User: What surface of the target does this minibinder cover? The target is a DUF6968 domain-containing protein from Pseudomonadota.

Target: MLKINEIDIVVASREFEFRLEDGSTETYSVRVGMPYERDDGFDWCCPYELGTASSRRLRCAFGIDSIQALELAMKIIKVEIEIWERYRLDENTLKT

Starting binder: DLLELFAKAAVELIAKKFDEKIARAFLELVKKSGVESLDEIEDYAIAVVREYARKEGKYDAANEFSVILSELYEIYKNGKKDEILELVRKQ

Expert: The binder's third helix lies over the target's N-terminus, a loop carrying Phe42 and Asp43, and a strand bearing Arg57, Arg59 and Phe62. Its fourth helix follows a helical face of the target that includes Leu72, Val79, Ile83 and Tyr87. All structures and effects here come from computer prediction, and none is confirmed by experiment.

User: What does Ala62Leu do in the binder's fourth helix?

Expert: The predicted effect is positive. Alanine has no steady contact, whereas leucine reaches the target's Phe62, plausibly covering more of its nonpolar ring. The pose also shifts, and binder Asp43 trades a salt bridge with target Arg59 for contact with Met1. This becomes the working design.

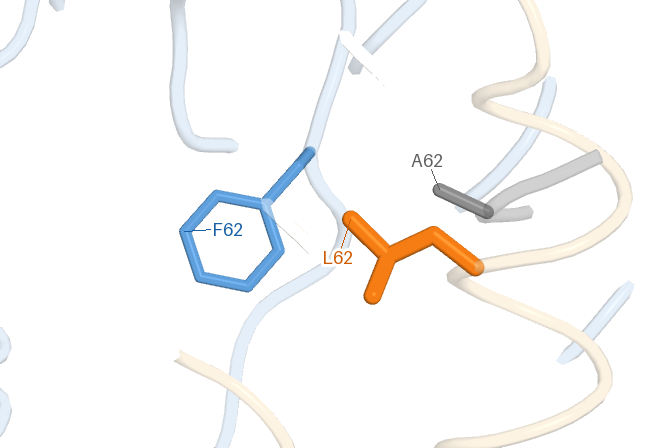
Ala62Leu beside target Phe62, with the old side chain gray, the new one orange and target residues blue. Here and below, any dashes link polar atoms that lie close in one sampled model; the text goes by what most predictions agree on, which may be fewer bonds.

User: And Glu71Leu/Asn78Ala/Lys80Met?

Expert: It ranks far worse. Glu71, in the fourth helix, packs against the target's Ile83 and Tyr87, forms a salt bridge with Arg86 and hydrogen-bonds to Tyr87. Leucine only grazes Ile83. The other two positions lose already faint contacts, so the missing glutamate is the likeliest cause, though this round cannot isolate it.

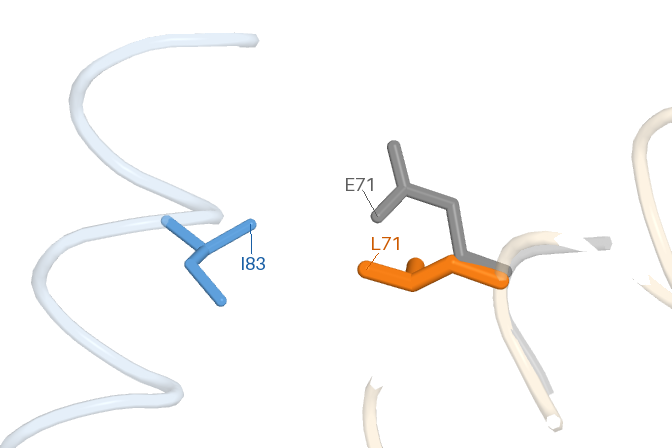
Glu71Leu near target Ile83, with the old binder overlaid on the new pose.

User: What about Glu40Ile/Glu42Gln/Arg54Leu, in the third helix?

Expert: Predicted affinity falls sharply. Position 40 loses the target's Met1. Neutral Gln42 still touches target Arg57 and Arg59 but cannot keep glutamate's salt bridges, and Leu54 lacks arginine's hydrogen bond to the backbone of target Phe42. The pose shifts too, so the blame cannot be divided.

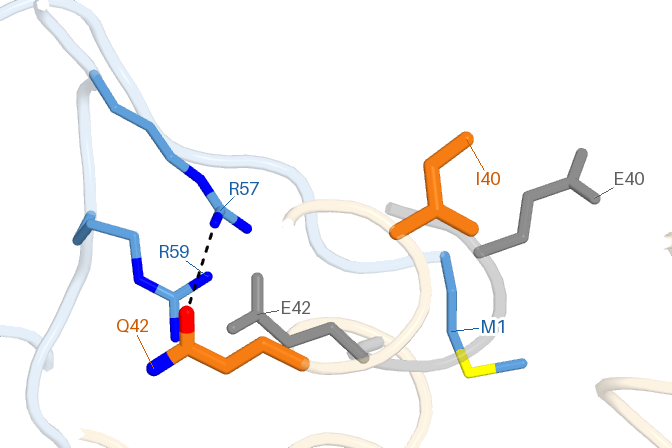
Glu42Gln and Glu40Ile with target Met1, Arg57 and Arg59.

User: How does Val67Pro fare?

Expert: The design ranks worse. Proline touches the target's Ile76 and Val79 just as valine does, but it lacks the backbone NH a helix needs. It may distort the fourth helix, which would fit neighbouring Ser66 losing a hydrogen bond to target Arg59.

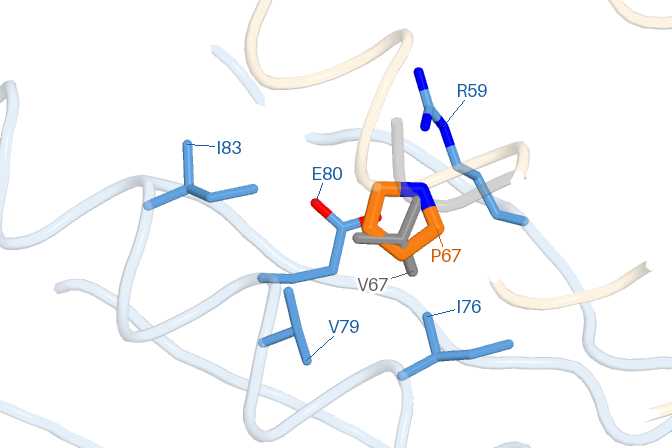
Val67Pro near target Ile76 and Val79.

User: What happens with Glu71Ile alone?

Expert: The predicted effect is strongly negative. Isoleucine touches the target's Val79 but gives up glutamate's contacts with Ile83, Arg86 and Tyr87, and binder Ser66 loses its hydrogen bonds to target Arg59. Extra hydrophobicity apparently cannot replace an acid that reaches the polar edge of this patch.

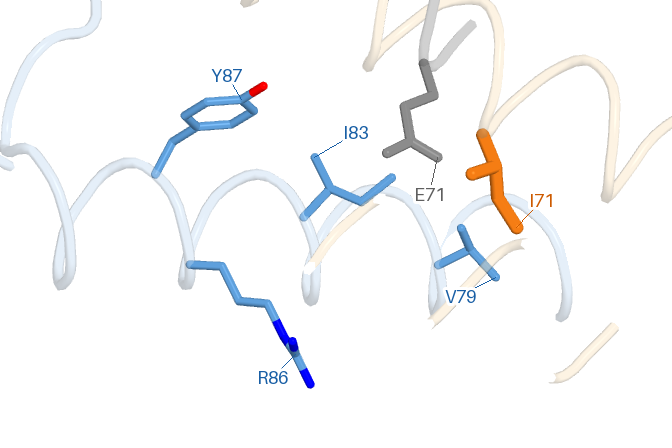
Glu71Ile with target Val79, Ile83, Arg86 and Tyr87.

User: And Ile46Val/Glu71Ser?

Expert: This pair ranks far worse. Val46, in the third helix, keeps isoleucine's contacts with the target's Leu2 and Phe62. Ser71 is short and uncharged, loses all of glutamate's partners and merely brushes target Arg59, making it the more probable culprit.

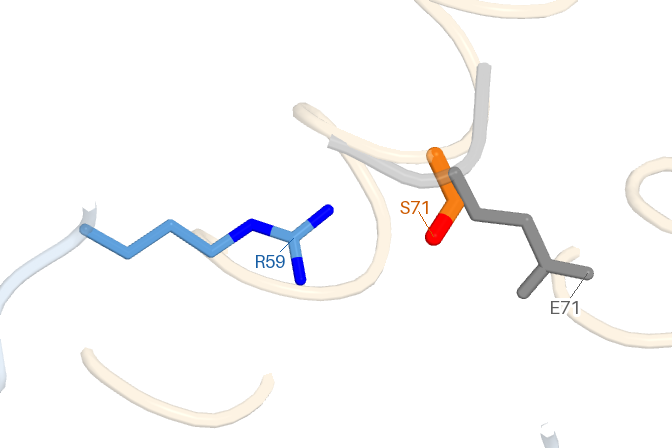
Glu71Ser near target Arg59, with the old binder overlaid on the new pose.

User: What does reversing a charge with Asp43Arg do?

Expert: The ranking is essentially unchanged. In the third helix, aspartate touches only the target's Met1. Arginine adds Leu2 and Ile4, plus hydrogen bonds to the backbones of Leu2 and Leu58, while binder Arg50 loses contact with target Phe42. The added contacts bring no net predicted gain, and Asp43 stays.

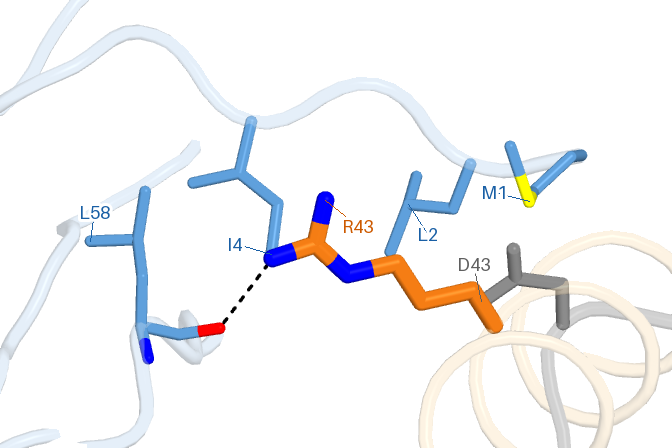
Asp43Arg with target Met1, Leu2, Ile4 and Leu58.

User: How about Glu40Val/Val67Ile/Ser70Asp?

Expert: Predicted affinity drops steeply. Val40 loses the target's Met1, while Ile67 keeps Ile76 and Val79. In the fourth helix, Ser70 hydrogen-bonds to target Glu80; aspartate instead gains salt bridges with Arg57 and Arg59 but puts a negative charge beside that glutamate. Repulsion may contribute, although the substitutions are not separated.

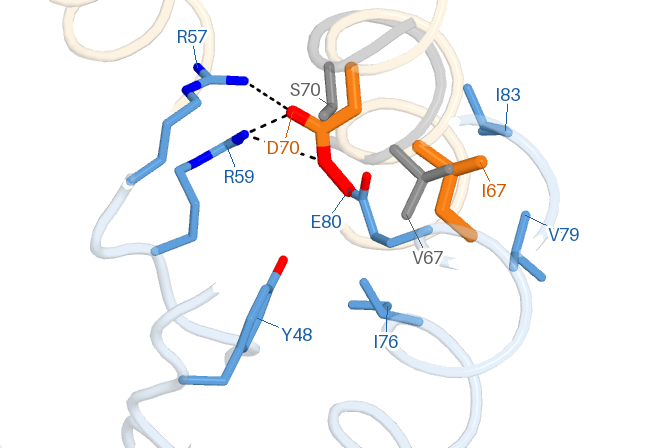
Ser70Asp and Val67Ile with target Arg57, Arg59, Ile76, Val79 and Glu80.

User: And Val67Gly?

Expert: Its predicted effect is negative. Glycine gives up valine's packing against the target's Ile76 and Val79 and barely reaches Ile83. Like proline, it is also a poor helix former, so this position probably needs both a side chain and a steady backbone.

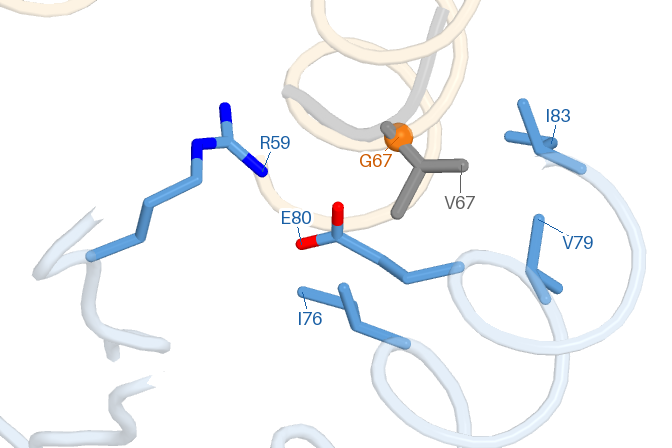
Val67Gly near target Ile76, Val79 and Ile83.

User: What comes of Asp39Glu/Asn78Ala?

Expert: The pair ranks better. Glu39, in the third helix, loses aspartate's salt bridge with target Arg57. Position 78, late in the fourth helix, goes from brushing the target's Tyr87 and Glu91 to brushing Tyr87 alone. These contacts do not explain the gain, though both new residues generally favor helices more than the old ones. Both join Leu62 in the working design.

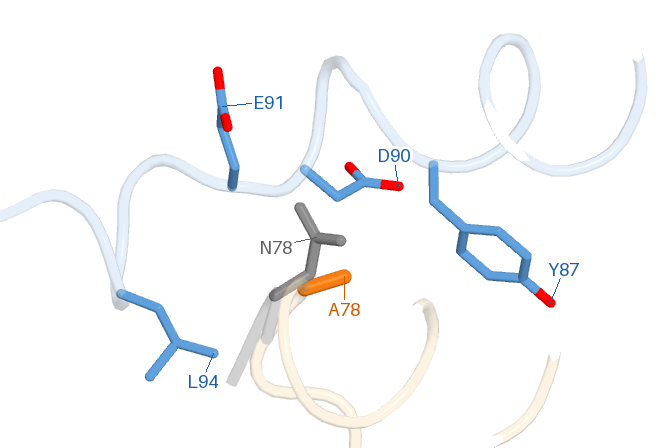
Asn78Ala near target Tyr87, Asp90, Glu91 and Leu94.

User: What about Asp43Glu/Leu62Pro/Glu71Asp?

Expert: It ranks far below the working design. Glu43 swaps contact with the target's Leu2 for a salt bridge with Lys3. Pro62 still touches target Phe62, and Asp71 keeps the bonds to target Arg86 and Tyr87, though it no longer packs against the tyrosine. Proline may disturb the fourth helix, where nearby Tyr59 loses its hydrogen bond to target Asp43, but the shorter acid could also matter.

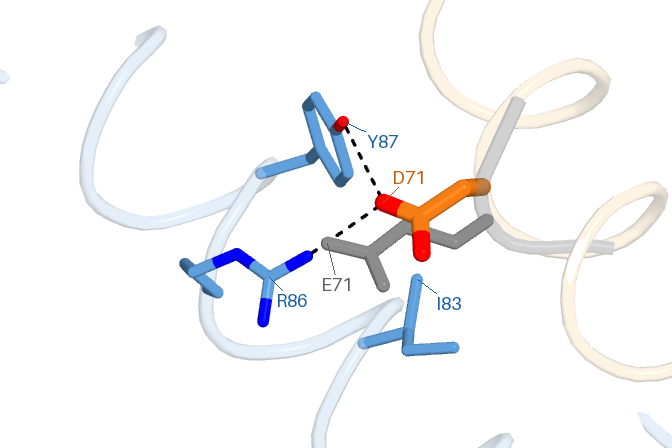
Glu71Asp with target Ile83, Arg86 and Tyr87.

User: And Arg50Val by itself?

Expert: Predicted affinity falls a long way. From the third helix, Arg50 forms salt bridges with the target's Asp40 and Asp43 and lies against Phe42 and Phe62, despite the like charge of nearby Arg38. Valine keeps only Phe62. Binder Arg54 takes over the salt bridges but loses its backbone hydrogen bond to target Phe42, suggesting that one arginine cannot do both jobs.

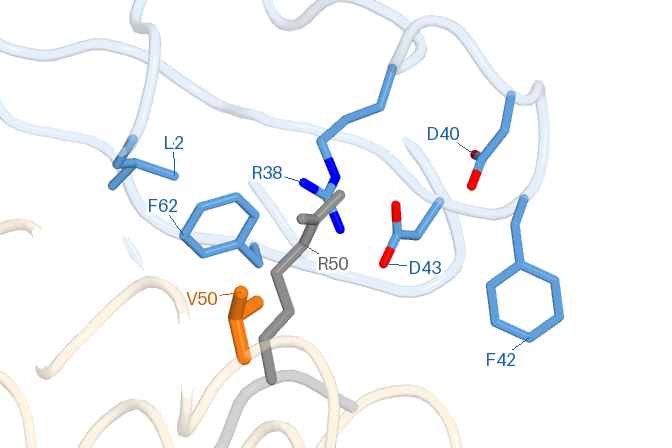
Arg50Val with target Arg38, Asp40, Phe42, Asp43 and Phe62.

User: How does Asn63Ala/Val67Ala/Glu74Arg do?

Expert: Predicted affinity rises. All three sit in the fourth helix. Ala63 keeps the target's Leu72 and Ile76 while giving up Ala61 and a hydrogen bond to the Phe62 backbone, and Ala67 keeps Val79 but not Ile76. Arg74 retains packing against target Ile83 and Tyr87 and adds a salt bridge with Glu91, although binder Glu71 loses its hold on Tyr87. The new charge pair and the helix-friendly alanines could each help. All three enter the working design.

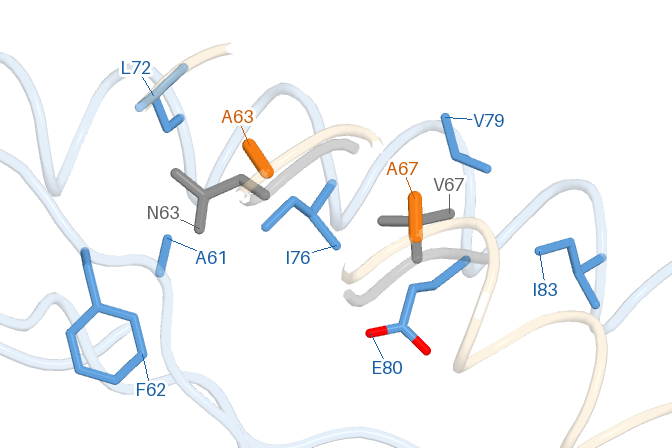
Asn63Ala and Val67Ala with target Phe62, Leu72, Ile76 and Val79.

User: What about Glu42Trp/Leu62Ala/Lys80Trp?

Expert: The predicted effect is heavily negative. Trp42 rests against the target's Arg59 but forfeits both salt bridges, and Ala62 no longer reaches target Phe62, undoing the first round. Trp80, in the loop after the fourth helix, adds target Asp90 to lysine's contact with Tyr87, which apparently does not compensate.

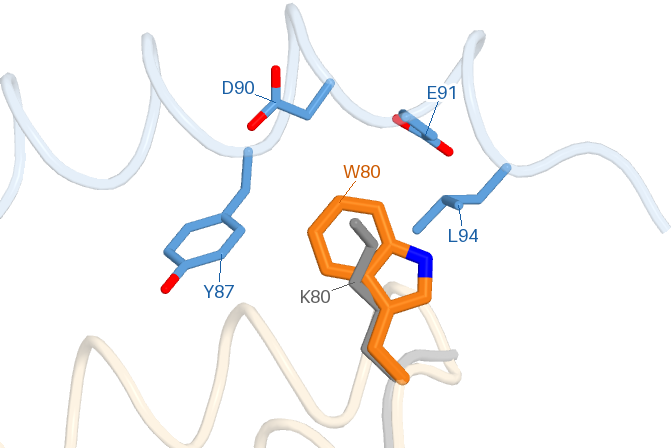
Lys80Trp near target Tyr87 and Asp90.

User: And Glu71Ser/Ala78Lys?

Expert: That ranks worse. Serine still touches the target's Ile83 but loses the salt bridge with Arg86. Lys78, like alanine, only skims the area around target Tyr87 and Glu91. The result fits a need for glutamate at 71, though lysine's share is unknown.

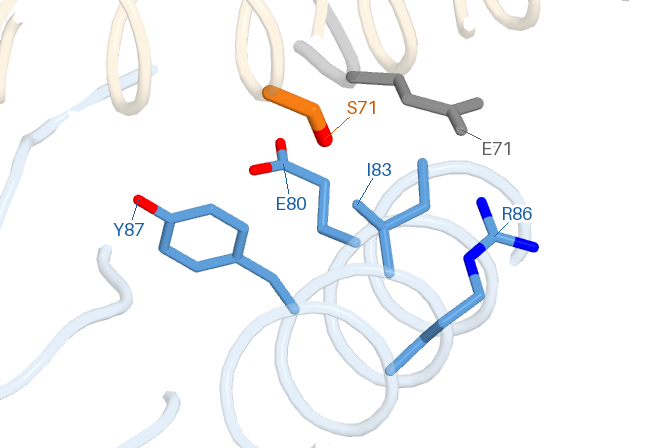
Glu71Ser near target Ile83 and Arg86.

User: What does Asp43Val/Arg50Val/Arg74Val give?

Expert: A large fall in predicted affinity. Val43 touches the target's Leu2 instead of Met1. Val50 and Val74 keep nonpolar contacts but lose their salt bridges, to target Asp40 and Asp43 and to Glu91 respectively. Arg50Val is costly alone, so it may account for much of this.

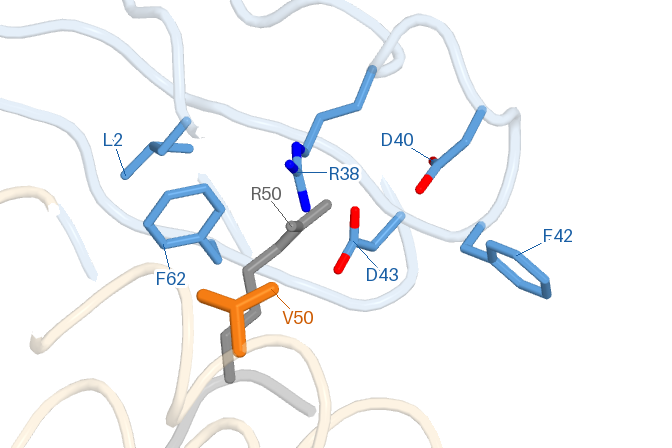
Arg50Val with target Asp40, Asp43 and Phe62.

User: How about Tyr73Leu?

Expert: The predicted effect is negative. Tyr73, in the fourth helix, lies against the target's Arg57, whereas leucine hardly reaches it. A broad aromatic ring probably suits arginine's flat, charged end better than a branched aliphatic chain does.

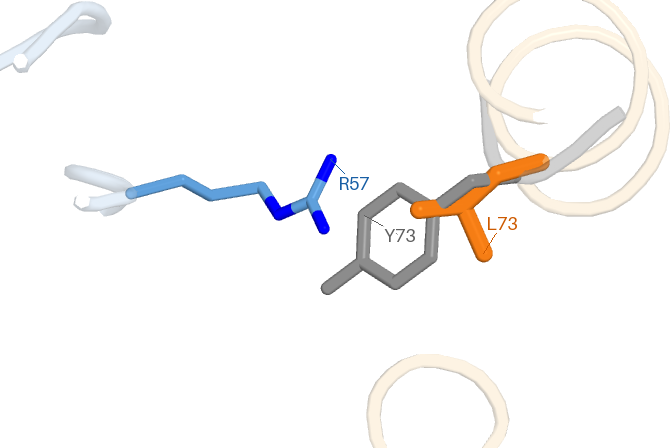
Tyr73Leu beside target Arg57.

User: And Ala47Lys/Arg74Pro/Ile75Val?

Expert: It ranks much worse. Lys47, in the third helix, loses alanine's contact with the target's Leu2. Pro74 still touches target Ile83 and Tyr87 but drops the Glu91 salt bridge and may bend the helix, while the smaller Val75 only grazes Tyr87. Any of these could contribute.

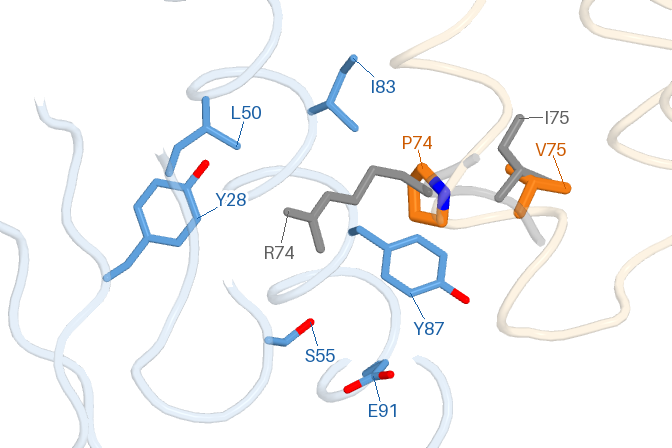
Arg74Pro and Ile75Val with target Ile83, Tyr87 and Glu91.

User: Which design comes out best overall?

Expert: The one carrying Asp39Glu/Ala62Leu/Asn63Ala/Val67Ala/Glu74Arg/Asn78Ala. It ranks far better than the start, and its interface is predicted with confidence.

Final binder: DLLELFAKAAVELIAKKFDEKIARAFLELVKKSGVESLEEIEDYAIAVVREYARKEGKYDALAEFSAILSELYRIYKAGKKDEILELVRKQ

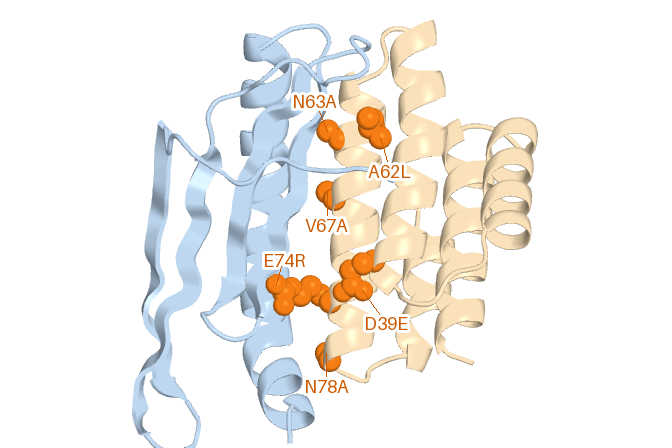
The final complex, with the target pale blue, the binder pale orange and side chains that differ from the start as orange spheres.

User: What does this target want from a binder?

Expert: The predictions favor nonpolar packing bordered by matched charges. Single substitutions give the clearest evidence: arginine at binder position 50 for the target's Asp40 and Asp43, glutamate at 71 for Arg86, leucine at 62 against Phe62, and tyrosine at 73 against Arg57.

Combined substitutions give weaker support to an acid at binder position 42 for the target's Arg57 and Arg59, arginine at 74 for Glu91, and alanines at 63 and 67 facing Leu72, Ile76 and Val79. The best model also has binder Arg54 and Tyr59 holding the target's Phe42 and Asp43, and Ser66 and Ser70 hydrogen-bonding to its Arg59 and Glu80.

The predictions disfavor replacing the binder's charged anchors with nonpolar residues, putting proline or glycine in its fourth helix, and possibly placing an acid beside the target's Glu80. Extra contacts alone, as with arginine at binder position 43, need not raise predicted affinity.